The binder covers the face and edge of a beta sheet on ISCU, the scaffold protein for iron-sulfur cluster assembly, along with nearby loops and helices. This surface mixes exposed hydrophobic side chains with positively charged lysines. All the structures and outcomes here are computed predictions, and none comes from a binding experiment.

The target sequence is: MMAAPGAGRLRRAASALLLQSPRLPARELSAPARLYHKKVVDHYENPRNVGSLDKTSKNVGTGLVGAPACGDVMKLQIQVDEKGKIVDARFKTFGCGSAIASSSLATEWVKGKTVEEALTIKNTDIAKELCLPPVKLHCSMLAEDAIKAALADYKLKQEPKKGEAEKK

The starting design, an 87-residue minibinder, is: GPDSEAEDEAIARRIAPSIARFVERRLKRPVEGLTIELEIEGDFVDIDVWENGVLLLANILRIKPDDEVEPNPYDIDPPFFFLNINQ

Modelled complex:
């Protein structure tokens, strides 16, 4: 781009609009970051796997879950290969920093696992890794629920003849 | 199901103007030329905004009783910094 003598100021403005990470430091540091453990802040400032997968694909499972007590909503999606291995995972969250971190960590942990291995991930494992305080434990529970919902959706797509949703 | 799909389509039609305004404010450009995919889940709408295969915005918004949408206070959209400086 332009390399004028004031390029630092111009480059900073242009770079901030085009090339900065999705998490602007000043805006996100204005949230109460000091109330969160550094691992939560890392996931909050550098969320992994934000985005979407095609939910109509037979190989994609989608879990969309909510927590009425705190107003959090998580969407977690997995893409599973022919051997039952999770090769991609994506998330979106409407919620607090702990909810964001829980879903971000969940996507990291399910990648590379089989469907059966991912089912063993528990909210207590997530809460321990993120050092969640007691008042935020429901965020890890919601992340476990999101994983289970995505895996259940995937499994239903593999069994069209016996889908329980079709019976009810 | 069929009934829930019809209800979701009706909700989507009602909130579409608010979604368009949100997208235009966030991306600082008109929505023309963008593909906006949405899915209704209760009081929330999940949106993805694409241009030429590039995801420009991904958000879960709360649907208010007046059919206006509002973003997560923490605002974890993917690459917001890809907003065009020509706007």
């Amino acid at each position: 781009m332009m390399a004028a003598p004031g390029a630092g100021r111009l480059r900073r403005a242009a770079s901030a609009l085009l090339l900065q990470s999705p998490r602007l430091p000043a805006r996100e540091l204005s949230a109460p970051a000091r109330l969160y453990h550094k691992k939560v802040v890392d996931h909050y400032e550098n969320p992994r796997n934000v985005g979407s997968l095609d939910k109509t694909s037979k190989n994609v499972g989608t879990g969309l879950v909510g927590a009425p007590a705190c107003g959090d909503v998580m969407k977690l999606q997995i893409q599973v290969d022919e051997k039952g291995k999770i090769v991609d995972a994506r998330f979106k969250t409407f919620g607090c920093g702990s909810a964001i971190a829980s879903s971000s960590l969940a996507t990291e942990w399910v990648k590379g696992k089989t469907v059966e291995e991912a089912l063993t991930i528990k909210n207590t494992d997530i809460a321990k890794e993120l050092c969640l305080p007691p008042v935020k434990l429901h965020c890890s529970m919601l992340a476990e629920d999101a994983i289970k919902a995505a895996l259940a959706d995937y499994k239903l797509k593999q069994e069209p003849k016996k889908g329980e949703a079709e019976k009810k | 199901g069929p009934d829930s799909e019809a209800e979701d389509e009706a909700i989507a039609r009602r909130i579409a103007p608010s979604i368009a305004r949100f997208v235009e404010r966030r991306l600082k450009r008109p929505v023309e030329g963008l593909t906006i995919e949405l899915e209704i889940e209760g009081d929330f709408v999940d949106i993805d905004v694409w241009e030429n295969g590039v995801l420009l915005l991904a958000n879960i918004l709360r649907i208010k009783p007046d059919d206006e949408v509002e973003p997560n206070p923490y605002d974890i959209d993917p690459p917001f910094f890809f907003l065009n400086i020509n706007q």

At the start, the binder's Phe44 and Ile60 lie against the target's Val73 and Phe94, and the backbone of its Ile47 hydrogen-bonds to the target's Lys92. The binder's Glu39, Asp46 and Asp48 form salt bridges with target lysines. Each trial alters the running best and is compared with it.

Trial 1 is E70N, and predicted binding is reduced. Glu70, on the binder's fourth strand, only grazes the target's Phe94, yet with the shorter, neutral asparagine the complex cannot be modelled reliably. So faint a contact does not explain the loss.

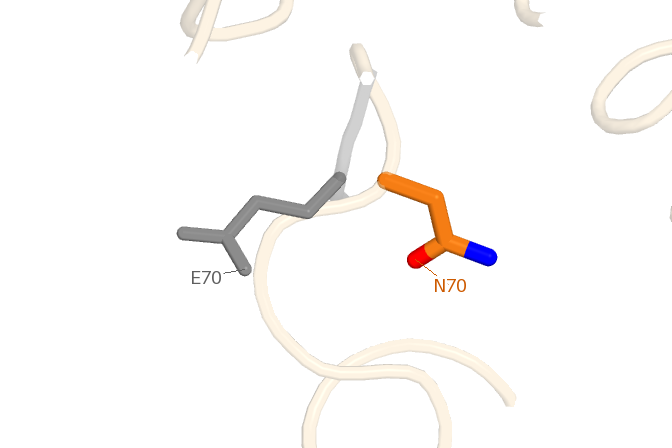
E70N on the earlier design's pose, with the old side chain gray and the new one orange; target residues, blue in these close-ups, are too distant to appear here. Dashes in these pictures mark polar contacts in a single prediction; some don't hold up in repeat predictions, and the text doesn't count them.

In trial 2, E41F improves predicted binding. Glu41, on the binder's first strand, rests against the target's Leu64, while phenylalanine also reaches Val65 and Val73. An aromatic ring probably suits this hydrophobic patch better than a carboxylate, which is costly to shield from water. The binder moves a little, and its Tyr74 loses a hydrogen bond to the target's Tyr36. E41F enters the running best.

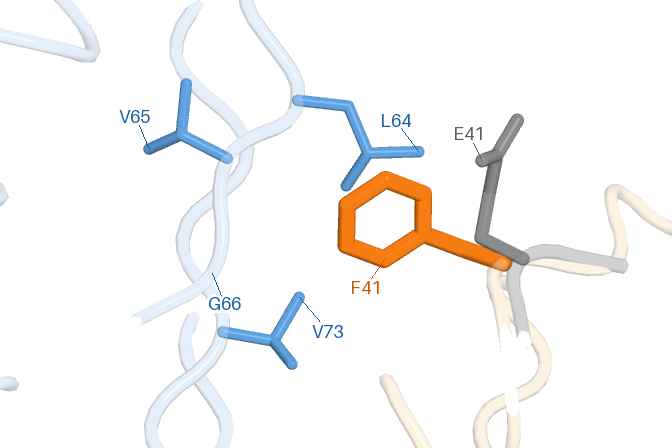
E41F beside the target's Leu64, Val65, Gly66 and Val73, with the old binder laid onto the new pose.

D46W, in trial 3, has a strongly negative predicted effect. Asp46, on the binder's second strand, forms salt bridges with the target's Lys75 and Lys92. Tryptophan removes the charge and adds a large, rigid ring system, and no dependable binding mode emerges. Either change could be responsible.

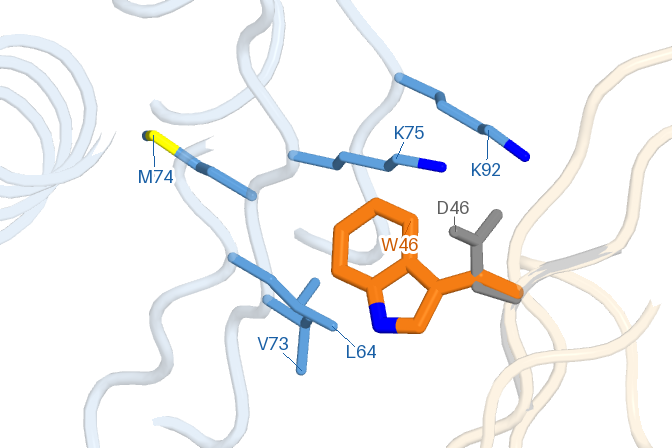
D46W on the earlier design's pose, among the target's Leu64, Val73, Met74, Lys75 and Lys92.

Trial 4 brings Y74I, which improves predicted binding. Tyr74, in a binder loop, touches the target's Cys96 and makes a backbone hydrogen bond with its Tyr44. Isoleucine trades these for contact with Ile100, on a target helix, as the binder resettles. Two branched hydrocarbon side chains can fit closely together, which may outweigh the lost bond. Y74I is carried forward.

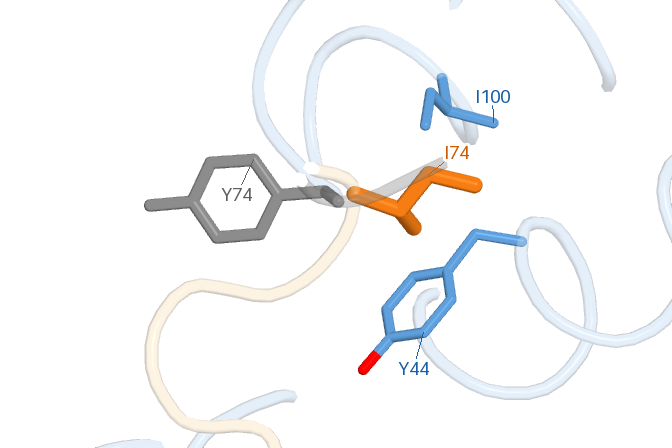
Y74I with the target's Tyr44 and Ile100, the old binder overlaid on the new pose.

With I76L in trial 5, predicted binding is sharply reduced. Neither side chain at this binder loop position keeps a consistent hold on the target. The binder does move, bringing its Ile74 against the target's Cys96, but the contacts leave the size of the loss unexplained.

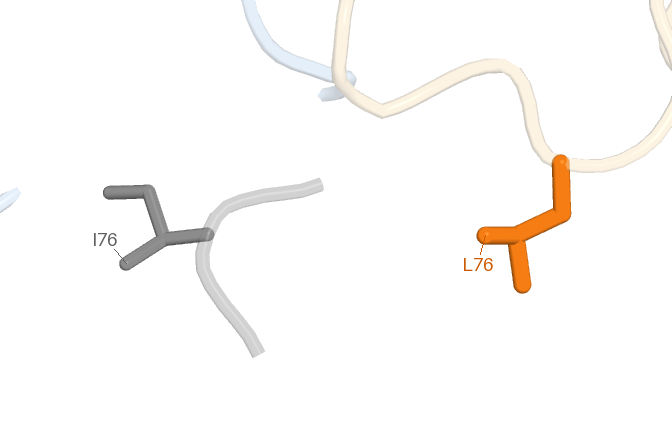
I76L, with the old binder laid onto the new pose and no target residue near enough to draw.

Trial 6 tests E39R, and the predicted effect is strongly negative. Glu39, on the binder's first strand, pairs with the target's Lys55. Arginine puts a positive charge opposite that lysine, plausibly turning attraction into repulsion, and the binder can no longer be placed with confidence.

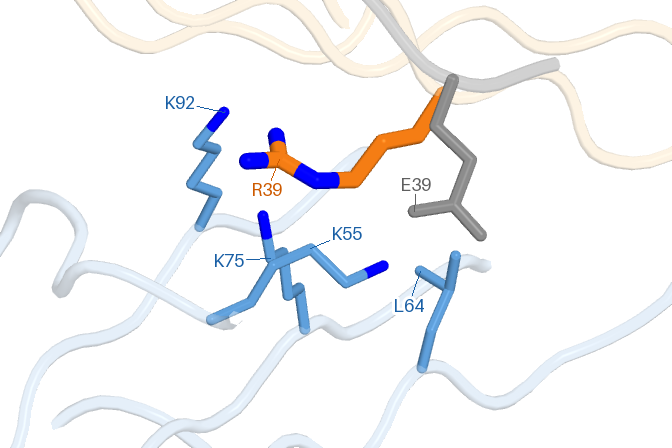
E39R on the earlier design's pose, near the target's Lys55, Leu64, Lys75 and Lys92.

D46L, in trial 7, leaves predicted binding essentially unchanged. Leucine gives up the aspartate's salt bridges with the target's Lys75 and Lys92, but lies against Leu64 and Lys75. After a small rearrangement, the binder's Glu39 takes up a salt bridge with Lys75. These gains may offset the losses, which suggests that tryptophan's problem involves its bulk as well as the missing charge. The running best retains Asp46.

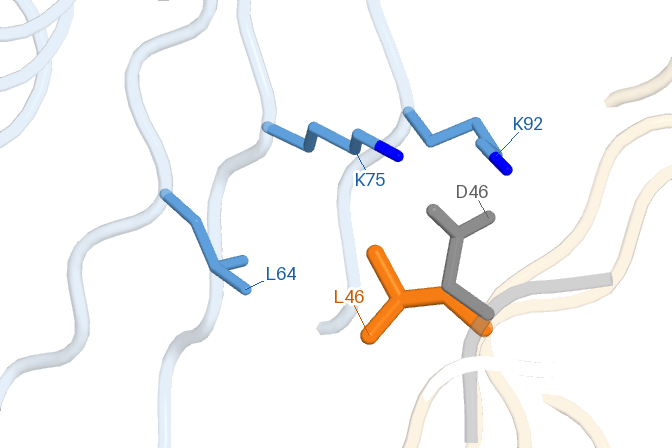
D46L beside the target's Leu64, Lys75 and Lys92, with the old binder overlaid on the new pose.

In trial 8, I76W reduces predicted binding. The binder's Ile76 has no regular partner on the target, and the much larger tryptophan only brushes the target's Tyr44. As the binder adjusts, its Ile74 meets the target's Cys96 and its Asp46 loses close packing with Lys92. Both replacements for Ile76 disturb the pose, so this position may help shape the loop.

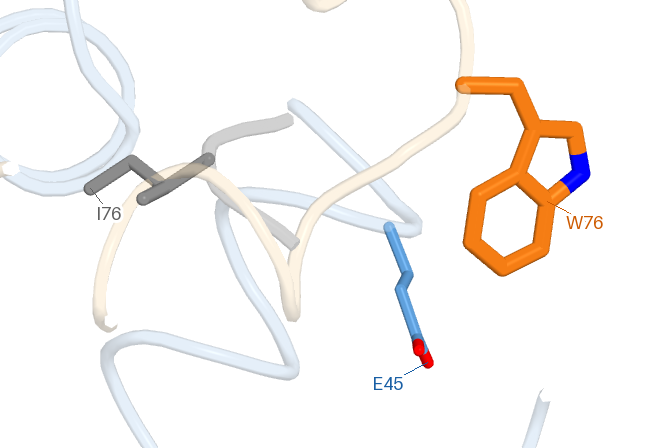
I76W near the target's Glu45, with the old binder laid onto the new pose.

Trial 9 combines F41L, D46K and F80I, and predicted binding is greatly reduced. The binder loses the ring that covers the target's Leu64, Val65, Gly66 and Val73, and gains a positive charge facing Lys75 and Lys92. Its Phe80 is a loop residue with no lasting target contact. The resulting complex is too uncertain to interpret. Charge repulsion is a reasonable suspect, but the substitutions cannot be separated.

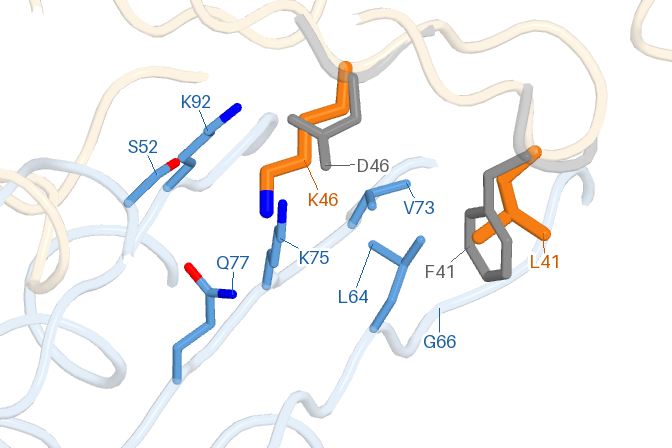
F41L and D46K on the earlier design's pose, with the target's Ser52, Leu64, Gly66, Val73, Lys75, Gln77 and Lys92.

For trial 10, the substitutions are F41D, D46W and F80Y, with a strongly negative predicted effect. Aspartate puts a charge at the hydrophobic patch, tryptophan removes the salt bridges at binder position 46, and tyrosine adds a hydroxyl outside the steady interface. No trustworthy arrangement results. D46W is damaging alone in trial 3, though the others may contribute.

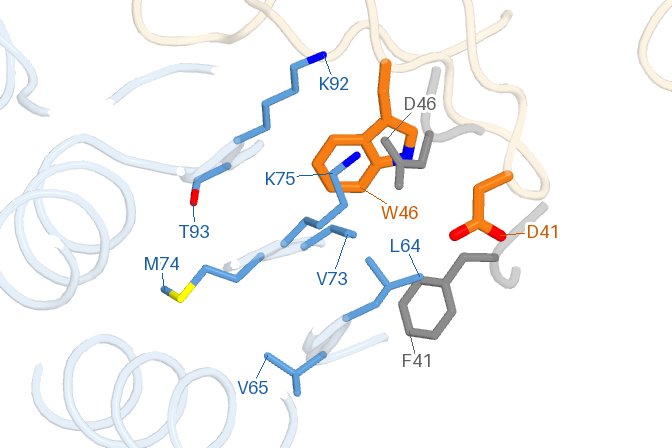
D46W and F41D with the target's Leu64, Val65, Val73, Met74, Lys75, Lys92 and Thr93.

N72P reduces predicted binding in trial 11. Asn72, in a binder loop, leans on the target's Phe94 and hydrogen-bonds to the backbone of Gly95. Proline keeps the Phe94 contact but loses the bond, and the binder moves somewhat. Its ring cannot donate a hydrogen bond and restricts the backbone, and either could matter.

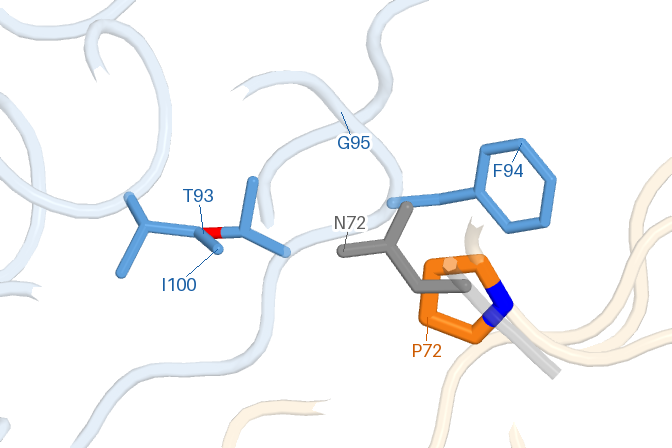
N72P beside the target's Thr93, Phe94, Gly95 and Ile100.

Trial 12 makes N72L, and predicted binding is reduced by a wide margin. Leucine touches the target's Phe94 and Gly95 but cannot reproduce the asparagine's hydrogen bond, and the binder adopts another orientation. Together with the proline result, this suggests that the target's exposed backbone here favors a polar partner.

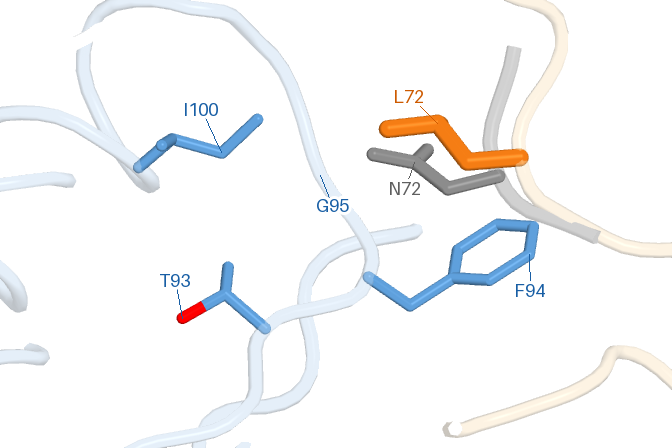
N72L with the target's Thr93, Phe94, Gly95 and Ile100.

The predicted effect of I74Q, in trial 13, is negative. Glutamine leaves the target's Ile100 and recovers the tyrosine's contacts, touching Cys96 and making a backbone hydrogen bond with Tyr44. The binder's Glu39 also settles against the target's Leu64, while its Asp46 packs less closely with Lys92. Both polar residues at binder position 74 fare worse than isoleucine, supporting the value of the hydrophobic contact.

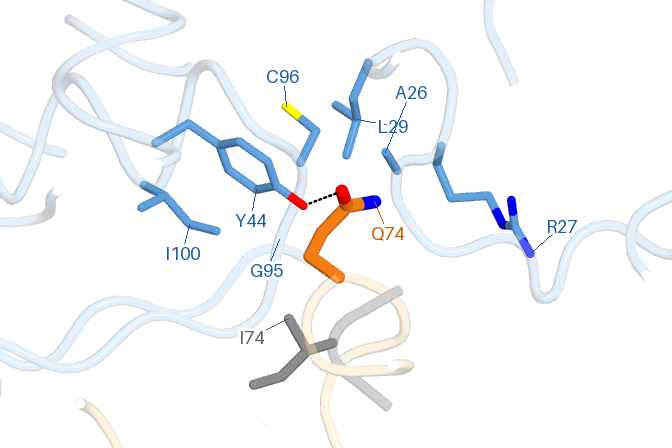
I74Q among the target's Ala26, Arg27, Leu29, Tyr44, Gly95, Cys96 and Ile100.

Trial 14 joins I11T, P30G and N72S, and predicted binding is improved. Binder positions 11, in the first helix, and 30, in a loop, make no sustained target contact before or after. Ser72 stays against the target's Phe94 and hydrogen-bonds to the backbone of Thr93 in place of Gly95.

With a modest repositioning, the binder's Asn59 gains a backbone hydrogen bond to the target's Lys92, its Glu70 meets Phe94 and its Glu39 meets Leu64. Its Asp46 loses packing against Lys92 but keeps the salt bridge. A small polar residue may let the strands fit more snugly, although no substitution is isolated here. All three join the running best.

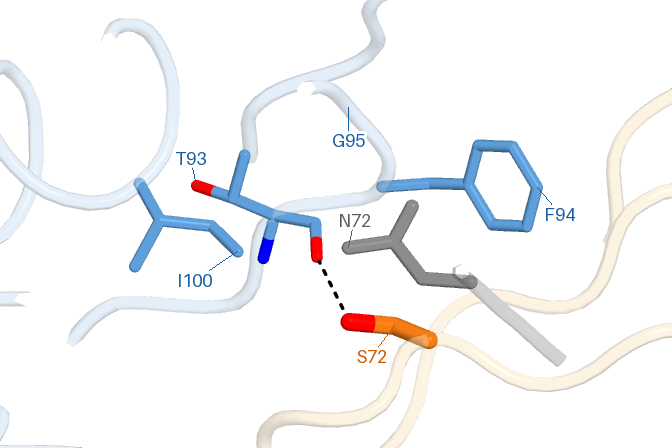
N72S beside the target's Thr93, Phe94, Gly95 and Ile100.

F41D, alone in trial 15, greatly reduces predicted binding. Where the binder's phenylalanine spans the target's Leu64, Val65, Gly66 and Val73, aspartate scarcely reaches Leu64, and the binder docks differently. As with the original glutamate, an acid seems poorly matched to this patch.

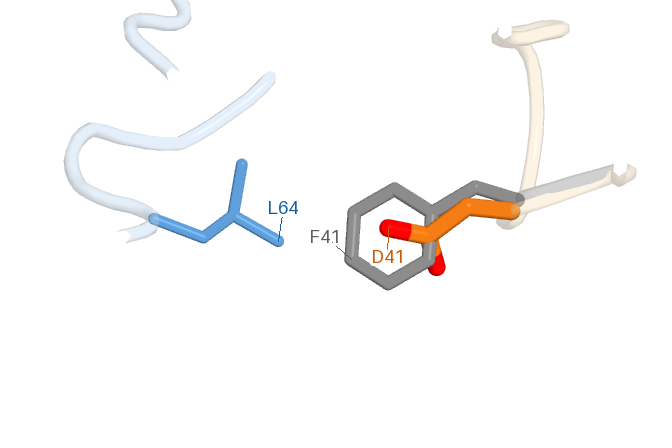
F41D and the target's Leu64, with the old binder overlaid on the new pose.

In trial 16, I47V, A58D and I60V together have a strongly negative predicted effect. The binder's Ile47 makes a backbone hydrogen bond with the target's Lys92. On its third strand, Ala58 sits against the target's Gly51 and Lys92, and Ile60 against Val73, Lys92, Thr93 and Phe94. The variant has no reliably modelled complex. Valines may leave gaps and aspartate may crowd the alanine's site, but their shares are unknown.

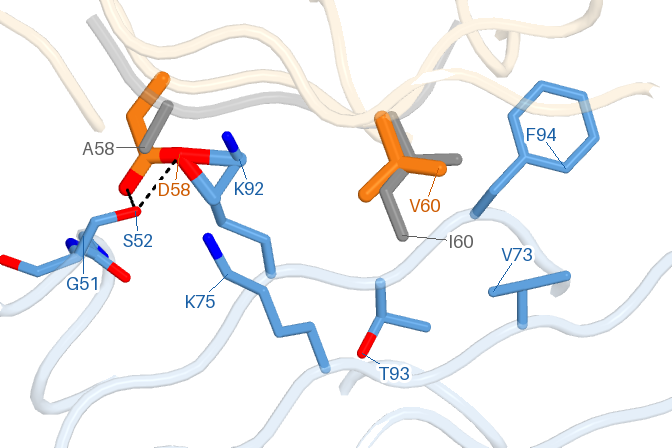
I60V and A58D with the target's Gly51, Ser52, Val73, Lys75, Lys92, Thr93 and Phe94.

Trial 17 introduces D46R, and predicted binding is sharply reduced. The aspartate's salt bridges with the target's Lys75 and Lys92 vanish. The binder takes up a different position, with arginine pairing with the target's Asp72 and touching Phe94. Repulsion from the lysines and added bulk are likely causes, and the new salt bridge does not compensate.

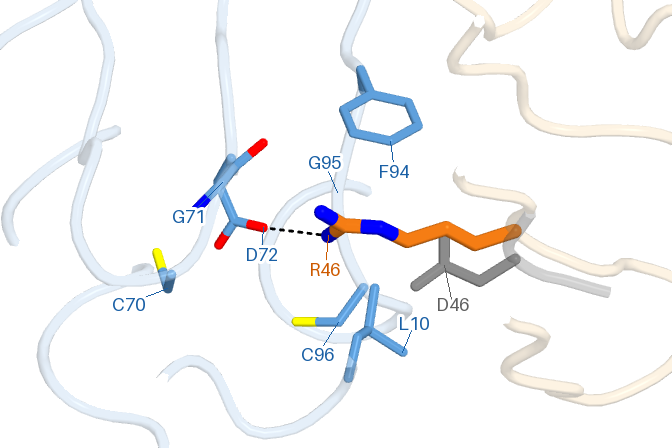
D46R with the target's Leu10, Cys70, Gly71, Asp72, Phe94, Gly95 and Cys96, the old binder laid onto the new pose.

With N59D in trial 18, the predicted effect is negative. Asn59, on the binder's third strand, makes a backbone hydrogen bond with the target's Lys92. Aspartate only skims Lys92 and Thr93 in an altered binding mode. The two side chains are nearly the same shape, so the charge is probably responsible, though the contacts do not show how.

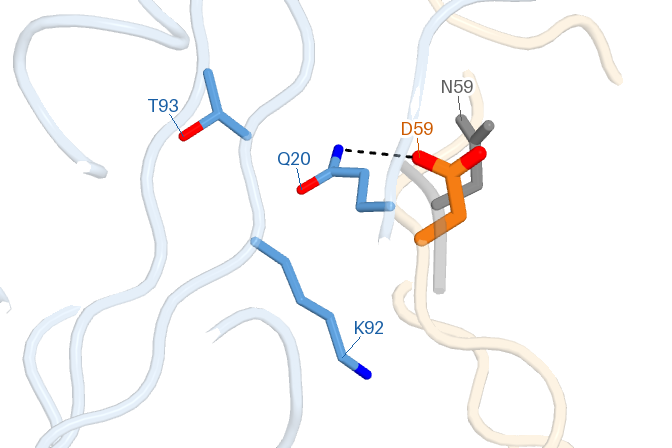
N59D near the target's Gln20, Lys92 and Thr93, with the old binder overlaid on the new pose.

The best design overall comes from trial 14 and carries I11T, P30G, E41F, N72S and Y74I. Its predicted binding is greatly improved over the start, and its interface is modelled with confidence.

Its sequence is: GPDSEAEDEATARRIAPSIARFVERRLKRGVEGLTIELEIFGDFVDIDVWENGVLLLANILRIKPDDEVEPSPIDIDPPFFFLNINQ

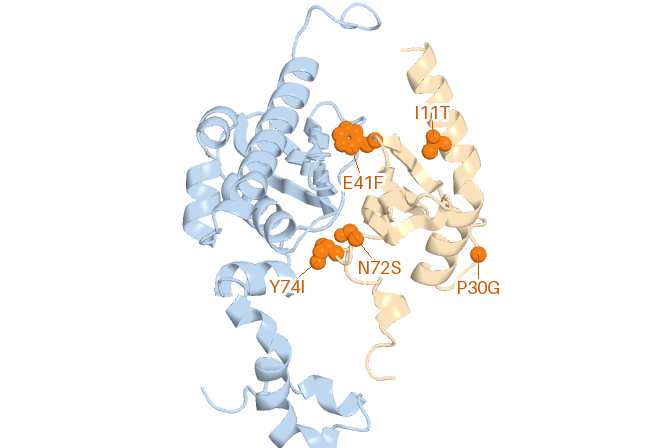
The whole final complex, with the target pale blue, the binder pale orange and the side chains that differ from the start as orange spheres.

For this target, the predictions favor hydrophobic side chains over the sheet: an aromatic ring at binder position 41 for the target's Leu64, Val65, Gly66 and Val73, with the binder's Phe44 and Ile60 covering Val73 and Phe94. The binder's Ile47 and Asn59 supply backbone hydrogen bonds to the target's Lys92, with a small Ala58 alongside. Acids at binder positions 39, 46 and 48 complement the target's Lys55, Lys75 and Lys92, although leucine is tolerated at 46.

In the binder's loop, the predictions favor a small hydrogen-bonding residue at 72 and isoleucine at 74, which in the final model meets the target's Pro47, Val50 and Ile100. The binder's Glu70 and Ile76, which end up against the target's Phe94 and Val50 respectively, are best retained. The changes predicted to hurt include positive charge at binder positions 39 or 46, tryptophan at 46, acids at 41 or 59, and nonpolar residues at 72.